User: An arginine stands out on the helical face of this target, a HEPN AbiU2-like domain-containing protein from Sphingobacteriaceae, in a site otherwise rich in acidic, amide and hydrophobic side chains. The binder is a nanobody, and both chains are numbered sequentially.

Target: MTEKEKATADIYKMLKDKYPNSILYVMPEQLTKKLKSFMLIREDLSFVTQVTEQLISLKESHNPNDIIEFALWQSIIITYGKCFTDNKAGMSKLEKSLFEKYDKKYQEVHDHLMHLRHSYIAHRDDTVNEQAMVFIKVSKTGHMLDGDTENIIIARKLASPRVRDLKSLIELLQLLIEEADVKIQKNGDKAHNAFLKNYTREQAKSFLVNNMKFD

Starting nanobody: QVQLVESGGGLVQAGGSLRLSCAASGRTLLIKAMGWFRQAPGKERDIVAAITWSGGRTYYADSVKGRFTISRDNAKNTVYLQMNSLKPEDTAVYYCNAGEWYNGRYVGGDSWGQGTQVTVSS

Folding the sequences together gives this model.
Amino acid sequence: MTEKEKATADIYKMLKDKYPNSILYVMPEQLTKKLKSFMLIREDLSFVTQVTEQLISLKESHNPNDIIEFALWQSIIITYGKCFTDNKAGMSKLEKSLFEKYDKKYQEVHDHLMHLRHSYIAHRDDTVNEQAMVFIKVSKTGHMLDGDTENIIIARKLASPRVRDLKSLIELLQLLIEEADVKIQKNGDKAHNAFLKNYTREQAKSFLVNNMKFD
Amino acid sequence: QVQLVESGGGLVQAGGSLRLSCAASGRTLLIKAMGWFRQAPGKERDIVAAITWSGGRTYYADSVKGRFTISRDNAKNTVYLQMNSLKPEDTAVYYCNAGEWYNGRYVGGDSWGQGTQVTVSS
């Protein structure tokens, strides 16, 4: 049994225990693809919110850690961008046009994150997120040609944003979670109505949770 | 990780008003929504009103619509319940909850305040 199959079985058991006097059906994939897309987007936005809060907490702590801060910042950029980019599964995404009804500052934060994601994933260019420098060190009493030289090589990732900017990002994320919930409600209603309209009781038998065997 | 403290309860005559406050502390950046619930003696805890942290969505139970107003002050991490035209039926312990809006509904979270008593005399 795969990890996904184990997780599914656990969910079915939990739901049977929670609703012992109800009949439960799993909705078919073709009715729920948009709904599932926005459910996963909402989970990703919640994850990014939690990671952003952890990054703020780390920056405000007495025990800073540049490696962890950068790792959390990368996670924020990549996961945020996932919500607005096309994917191989053909799942729905959030559209940039949603920002038209909000303060311009939110689209500016969004555009900055999407720029960082594009630059960071697609290109090795000289961005604000990374730096490499090479120097020749020469002793003040030495000369370049007499062997008193050496290369100094520095490569580093640049700092994650300041706390103020991360707090602005949390404001944006909260708005986006609400946008995702609007789409969840809308597509949930559509899937619900389509299920009731498209399937007779006999046709729906293959979707029954209560007939699932667990070993 | 979010701590909630209610205040503003008390004894009031029917037709009167009270304003409840719920102050949040701790990991307040993670707050998505806040709700007020009430529990009368021998009754289950019922939702009264809820608001998203952005303020973009509100909910009111039918029994309080037009009389109660939920609001928030994000700078103070505080949510308010203005209760007007109080009735003896509003007598209960009022609880604040930190939860979320999901699938168009307020979903209660794990963080609750200790409660504040509201008593409405006839």
């Amino acid at each position: 049994m795969t990890e996904k199959e184990k997780a599914t079985a656990d969910i079915y058991k939990m739901l049977k225990d929670k609703y012992p006097n109800s009949i439960l059906y799993v909705m078919p994939e073709q009715l729920t693809k948009k709904l599932k897309s926005f459910m996963l987007i909402r989970e990703d936005l919640s994850f990014v919110t939690q990671v952003t809060e952890q990054l703020i907490s780390l920056k405000e702590s007495h025990n800073p850690n540049d490696i962890i801060e950068f790792a959390l910042w990368q996670s924020i950029i990549i996961t945020y961008g996932k919500c607005f980019t096309d994917n191989k599964a053909g799942m729905s995404k959030l559209e940039k046009s949603l920002f038209e009804k909000y303060d311009k500052k939110y689209q500016e934060v969004h555009d900055h994150l999407m720029h960082l994601r594009h630059s960071y994933i697609a290109h090795r260019d000289d961005t604000v997120n990374e730096q490499a420098m090479v120097f020749i060190k020469v002793s003040k009493t030495g000369h370049m040609l007499d062997g008193d030289t050496e290369n100094i090589i520095i490569a580093r990732k640049l700092a994650s944003p300041r706390v103020r900017d991360l707090k602005s990002l949390i404001e944006l994320l909260q708005l986006l979670i609400e946008e995702a919930d609007v789409k969840i409600q809308k597509n949930g209603d559509k899937a619900h109505n389509a299920f009731l309209k498209n399937y007779t009781r006999e046709q729906a038998k293959s979707f029954l949770v209560n007939n699932m065997k667990f070993d | 990780q979010v701590q909630l403290v209610e205040s503003g309860g008390g004894l009031v005559q029917a037709g009167g008003s009270l304003r409840l406050s719920c102050a949040a502390s701790g990991r307040t950046l993670l707050i998505k929504a806040m709700g007020w619930f009430r529990q009368a003696p021998g009754k289950e805890r019922d939702i009264v009103a809820a608001i998203t942290w952005s303020g973009g969505r509100t909910y009111y139970a039918d029994s309080v619509k037009g009389r109660f107003t939920i609001s928030r002050d994000n700078a103070k991490n505080t949510v308010y319940l203005q209760m007007n035209s109080l009735k003896p039926e509003d007598t209960a312990v009022y609880y604040c909850n930190a939860g979320e809006w999901y699938n168009g509904r307020y979903v209660g979270g794990d963080s609750w305040g200790q409660g504040t008593q509201v008593t409405v005399s006839s």

How do they meet?

Model: That arginine is the target's R42, which forms a salt bridge with E100 in the nanobody's CDR3. CDR1 lies across the target's S46, T49, Q50, E53, I56, I170 and Q174, while CDR2 reaches its E178 and D181. Every structure and outcome here comes from a prediction model, with no binding measured.

User: What does Y102F do in the nanobody's CDR3?

Model: The design ranks better and becomes the current lead. Y102 packs against the target's R42; F102 keeps that contact and adds the target's M39. Dropping the hydroxyl probably suits the ring to this nonpolar neighbor.

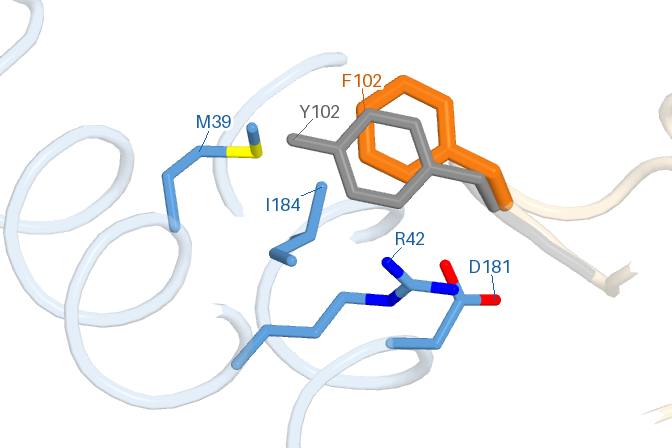
Y102F near the target's M39, R42, D181 and I184, with the old side chain gray, the new one orange and target residues blue. The close-ups each come from a single predicted structure, whose polar contacts are dashed; the text counts only contacts that most of the models share.

User: And R57K, in CDR2?

Model: Predicted affinity falls sharply, so the edit is dropped. In the current lead, R57 forms a salt bridge with the target's D181 and a hydrogen bond to its Q185. With lysine, the model cannot place the nanobody reliably, although the charge is preserved. That leaves no new contacts to explain the fall.

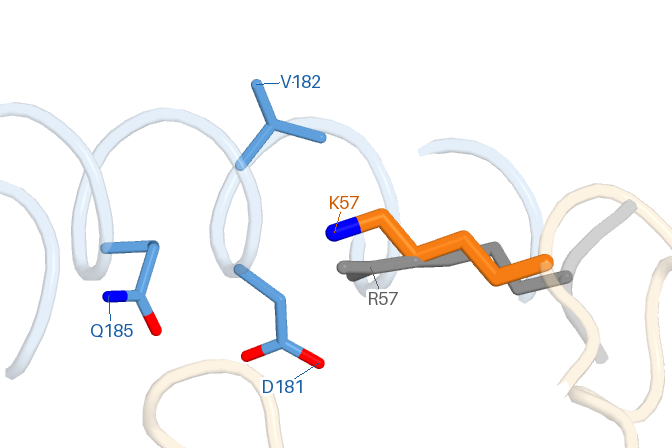
R57K beside the target's D181, V182 and Q185.

User: How does N103V fare in CDR3?

Model: It ranks far worse and is discarded. N103 makes a backbone hydrogen bond to the target's D181, whereas the valine design has no trustworthy binding position. Asparagine adopts turn geometries that branched valine resists, so the loop's shape may be at stake.

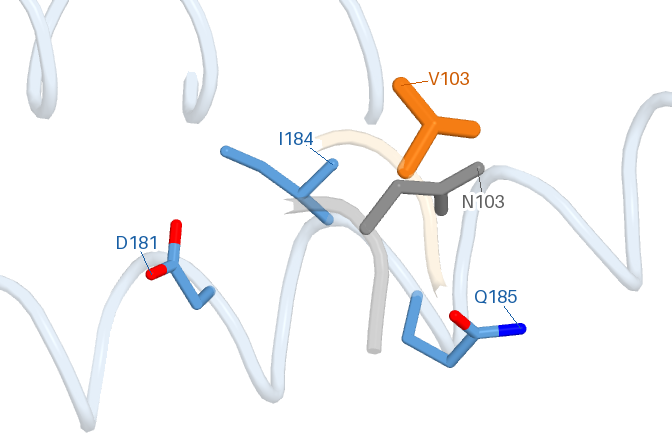
N103V with the target's D181, I184 and Q185.

User: What about W101H, in the same loop?

Model: The modelled interface deteriorates badly, and W101 stays. It hydrogen-bonds to the target's R42 through its backbone; with histidine, the whole placement becomes uncertain. Histidine has the same backbone atoms, which suggests that the large ring helps indirectly, perhaps by supporting CDR3.

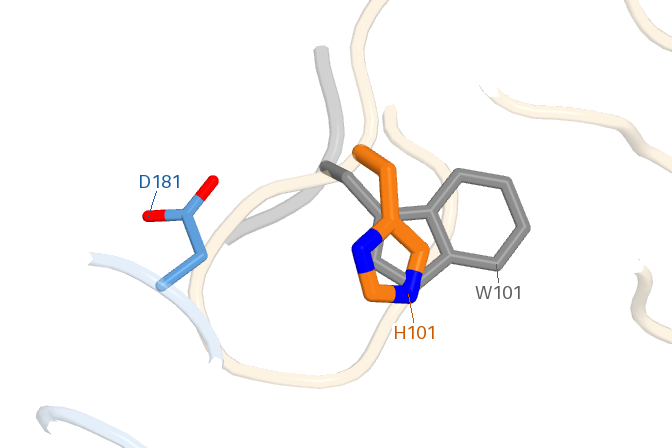
W101H and the target's D181.

User: What happens with K32R in CDR1?

Model: Predicted affinity rises, and this design takes over as the current lead. K32 hydrogen-bonds to the target's S46 while sitting near the similarly charged R42. R32 does both too, but also packs against the target's S46 and I177. Its longer, flat-ended side chain seems to fill the space more fully.

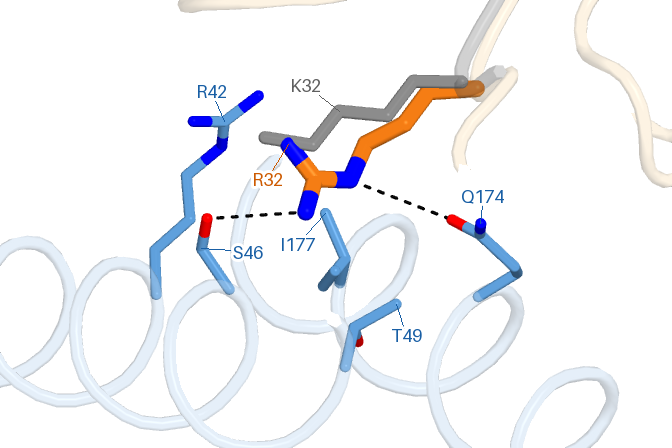
K32R among the target's R42, S46, T49, Q174 and I177.

User: And I31N, next door?

Model: The ranking holds about level, so the current lead stands. I31's backbone hydrogen bond to the target's Q174 gives way to N31 packing on I170. The nanobody's R27 loses its salt bridge to the target's E53, and its L29 leaves E53 and I170. Meanwhile its W53 settles against the target's E171, Q174 and L175, possibly offsetting those losses.

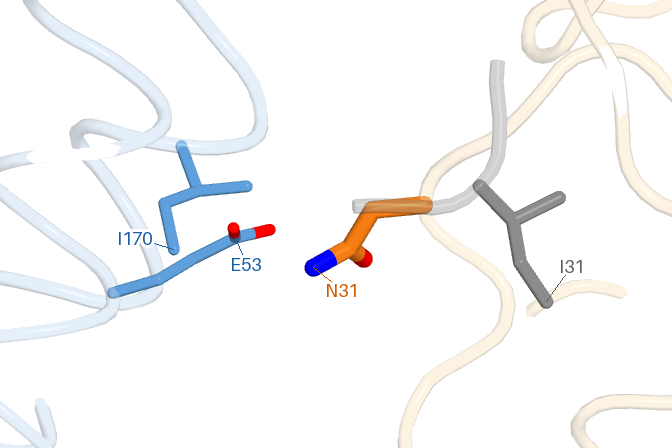
I31N with the target's E53 and I170.

User: What comes of L29T, also in CDR1?

Model: Predicted affinity is essentially unchanged, and the edit is not kept. L29 packs against the target's E53, K167 and I170, with a backbone hydrogen bond to Q174. The smaller threonine retains only I170. Again the nanobody's W53 picks up the target's E171, Q174 and L175, so CDR2 may be compensating.

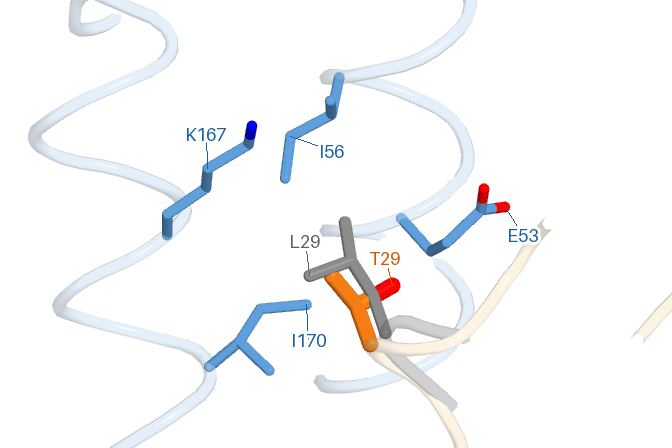
L29T beside the target's E53, I56, K167 and I170.

User: How about R57I?

Model: It ranks about the same, leaving the current lead in place. Isoleucine gives up arginine's bonds to the target's D181 and Q185 and finds no lasting partner. The nanobody's N103 and G104 also lose their backbone bonds to D181, while its W53 gains the same contacts as before. Position 57 evidently can do without a charge, which leaves the lysine result unexplained.

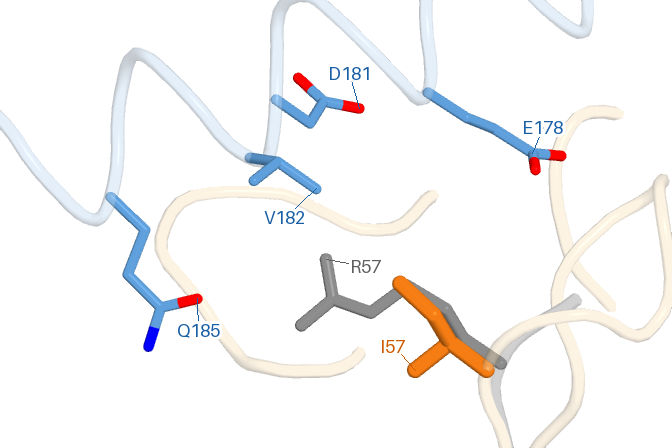
R57I near the target's E178, D181, V182 and Q185.

User: What does W53Y do in CDR2?

Model: The modelled interface improves, making this the current lead. In the preceding lead, W53 has no consistent contact with the target. Y53 packs on the target's Q174 and makes a backbone hydrogen bond to E178, and the nanobody's S54 gains one to E178 as well. The smaller ring plausibly lets the loop sit closer to the helix.

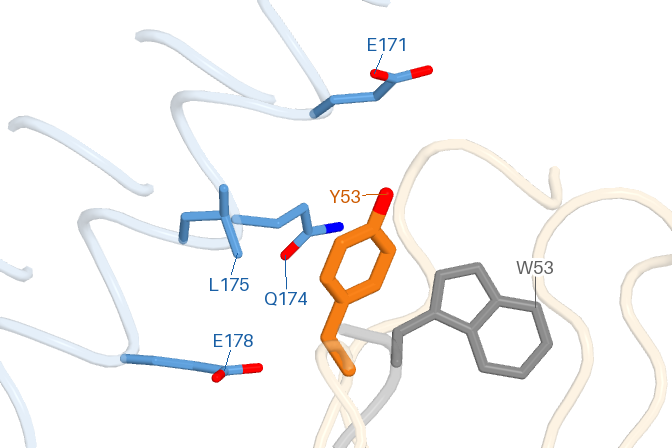
W53Y with the target's E171, Q174, L175 and E178.

User: And L30H in CDR1?

Model: This design ranks far worse and is set aside. L30 lies against the target's T49, Q50 and E53. Histidine touches only E53, adding backbone and side-chain hydrogen bonds to it, while the nanobody's L29 comes away from the target's I56 and K167. The new polar bonds apparently cannot make up for leucine's broader packing.

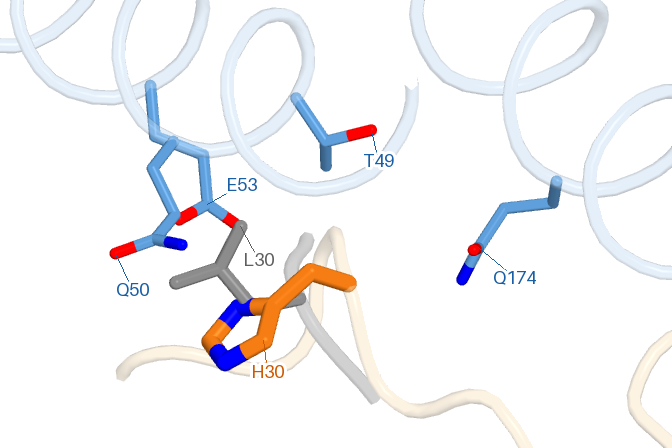
L30H beside the target's T49, Q50, E53 and Q174.

User: What follows from Y53D in the nanobody?

Model: Predicted affinity falls steeply, so tyrosine stays. Y53 engages the target's Q174 and E178, but the aspartate design yields no dependable complex. It removes the ring and would put a negative charge near the target's E171 and E178; either could contribute.

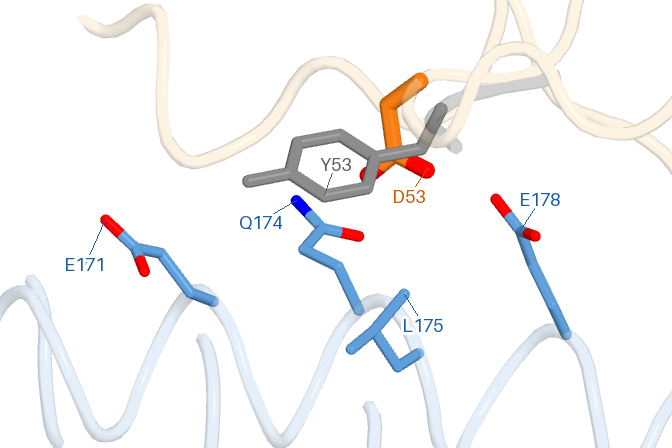
Y53D, with the variant overlaid on the earlier design's pose, near the target's E171, Q174, L175 and E178.

User: How does E100D compare, in CDR3?

Model: The modelled interface is about as good as before, and the current lead keeps E100. Both acids form the salt bridge with the target's R42, so the shorter side chain seems to have enough reach. The nanobody's L29 loses the target's I56 and K167, with little net effect.

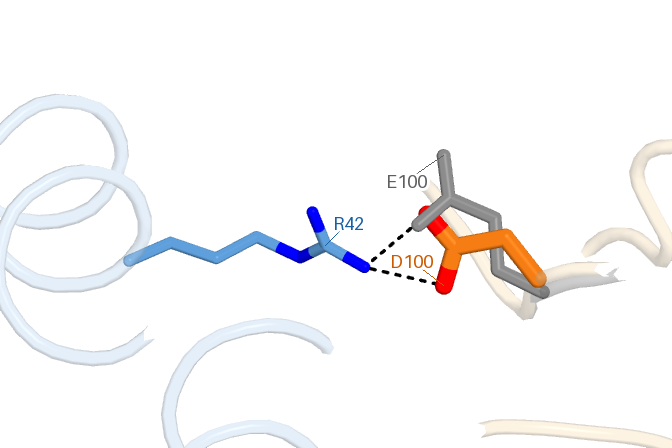
E100D and the target's R42.

User: What about R27Y in CDR1?

Model: It ranks worse and is not adopted. R27's salt bridge to the target's E53 disappears, and tyrosine makes no stable contact instead. The nanobody's L29 also loses the target's E53, I56 and Q174. Its I31 gains packing on I170 and Q174, and its T52 on E178, but that appears insufficient. The arginine may help hold CDR1 in position.

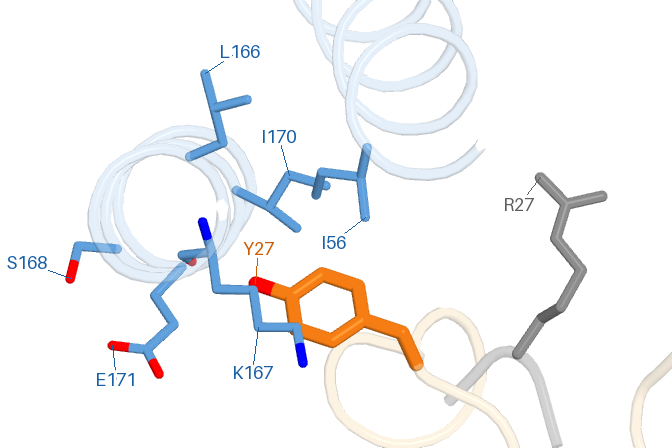
R27Y, with the old binder overlaid on the new pose, near the target's I56, L166, K167, S168, I170 and E171.

User: And F102H?

Model: Predicted affinity falls, and phenylalanine is retained. In the current lead, F102 packs against the target's M39, R42 and I184; histidine only grazes R42. The nanobody's W101 loses its backbone bond to R42, although its R32 gains a hydrogen bond to the target's Q174. Given the order of phenylalanine, tyrosine and histidine, this patch seems to prefer a nonpolar ring.

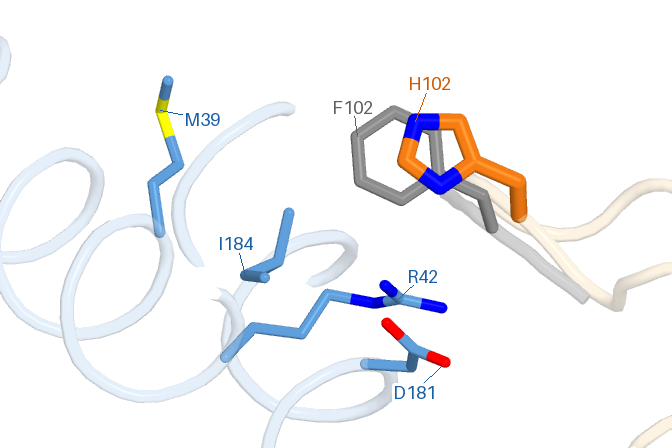
F102H among the target's M39, R42, D181 and I184.

User: What does W101Y give?

Model: The modelled interface deteriorates, so the current lead is unchanged. Y101 preserves the backbone bond to the target's R42. Elsewhere, the nanobody's T52 and Y53 gain packing on the target's E178 and E171 respectively, and its L29 loses K167. These shifts do not clearly explain the result, but tyrosine costing less than histidine fits a supporting role for a large ring.

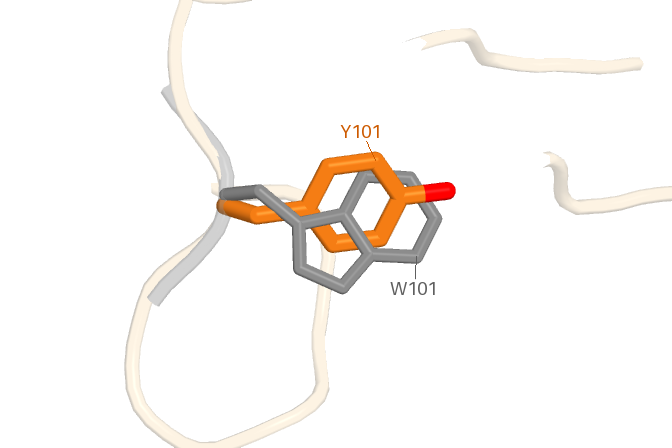
W101Y, with no target residue close enough to be drawn.

User: How does L29Y turn out?

Model: It ranks far worse, and leucine stays. L29 now packs on the target's E53, I56, K167 and I170 and bonds to Q174 through its backbone. Tyrosine keeps all but E53. The nanobody's R27 gains a hydrogen bond to the target's S57, but its L30 loses T49 and its R32 loses the bond to S46. The bulkier ring may push the rest of CDR1 out of place.

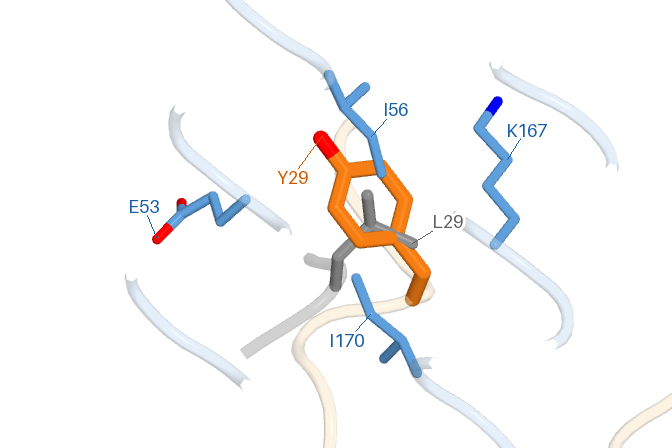
L29Y with the target's E53, I56, K167 and I170.

User: And L29F?

Model: Predicted affinity falls, and the edit is left out. Of leucine's target partners, phenylalanine keeps only K167. The nanobody's R27 loses its salt bridge to the target's E53, and its L30 leaves T49 and E53, while its I31 and T52 gain packing on I170 and E178 respectively. Since threonine is tolerated in an earlier lead and both rings do harm, bulk looks like the problem.

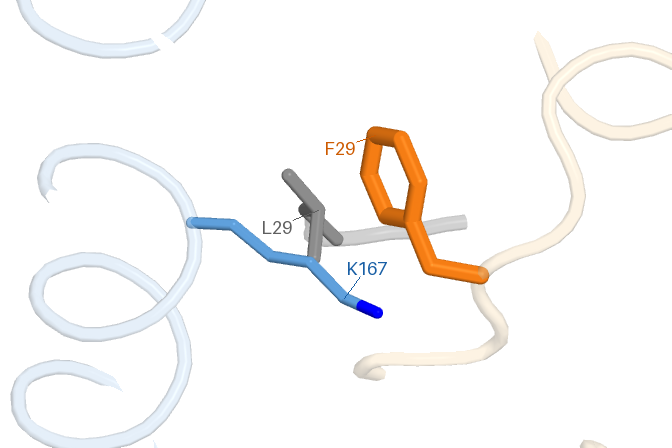
L29F, with the old binder overlaid on the new pose, beside the target's K167.

User: What is the effect of I31F?

Model: The modelled interface deteriorates severely, so the current lead remains. I31's backbone bond to the target's Q174 is replaced by F31 packing on I170, and the nanobody shifts on the target. Its R27 loses the salt bridge to the target's E53, and its L29 leaves E53 and I56. Asparagine causes similar losses without a penalty, so the ring's size and the shift are the likelier causes.

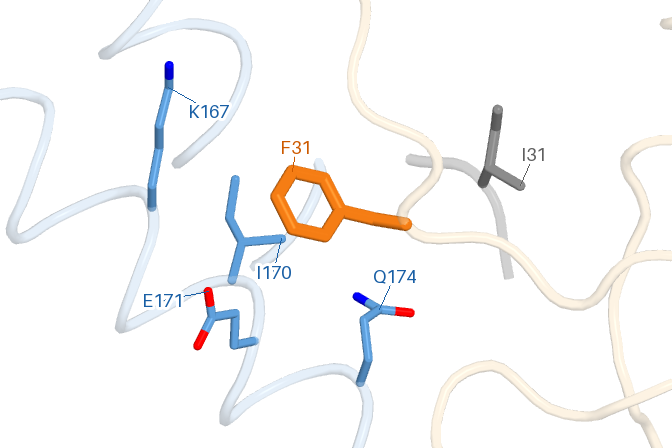
I31F near the target's K167, I170, E171 and Q174.

User: Which design comes out best overall?

Model: The one carrying Y102F+K32R+W53Y. It ranks far better than the starting nanobody, and its interface is predicted with confidence.

Its sequence: QVQLVESGGGLVQAGGSLRLSCAASGRTLLIRAMGWFRQAPGKERDIVAAITYSGGRTYYADSVKGRFTISRDNAKNTVYLQMNSLKPEDTAVYYCNAGEWFNGRYVGGDSWGQGTQVTVSS

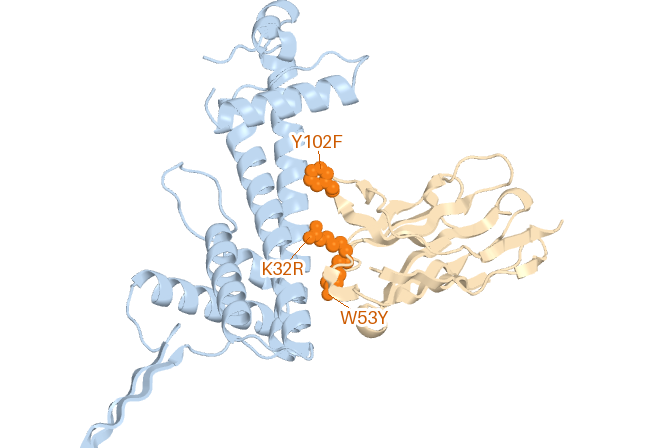
The whole final complex, with the target pale blue, the binder pale orange and side chains that differ from the start as orange spheres.

User: So what does this target want from a binder?

Model: Around the target's R42, the predictions favor an acid of either length at binder position 100 and a nonpolar ring at 102, which also covers the target's M39 and I184. They prefer tryptophan at 101 and asparagine over valine at 103, probably for the shape of CDR3.

In CDR1, they favor R27 pairing with the target's E53, L29 against its I56, K167 and I170, and L30 across its T49, Q50 and E53. The backbones at binder positions 29 and 31 bond to the target's Q174, and arginine beats lysine at 32, beside the target's S46. In CDR2, they favor tyrosine at 53, packing on the target's Q174 while it and the binder's S54 hydrogen-bond to E178. Position 57 accepts arginine or isoleucine.

The predictions argue against aromatic bulk at binder positions 29 and 31, tyrosine at 27, histidine at 30, 101 or 102, aspartate at 53 and lysine at 57. Overall, they favor side chains that add close packing while leaving the neighboring loop contacts in place.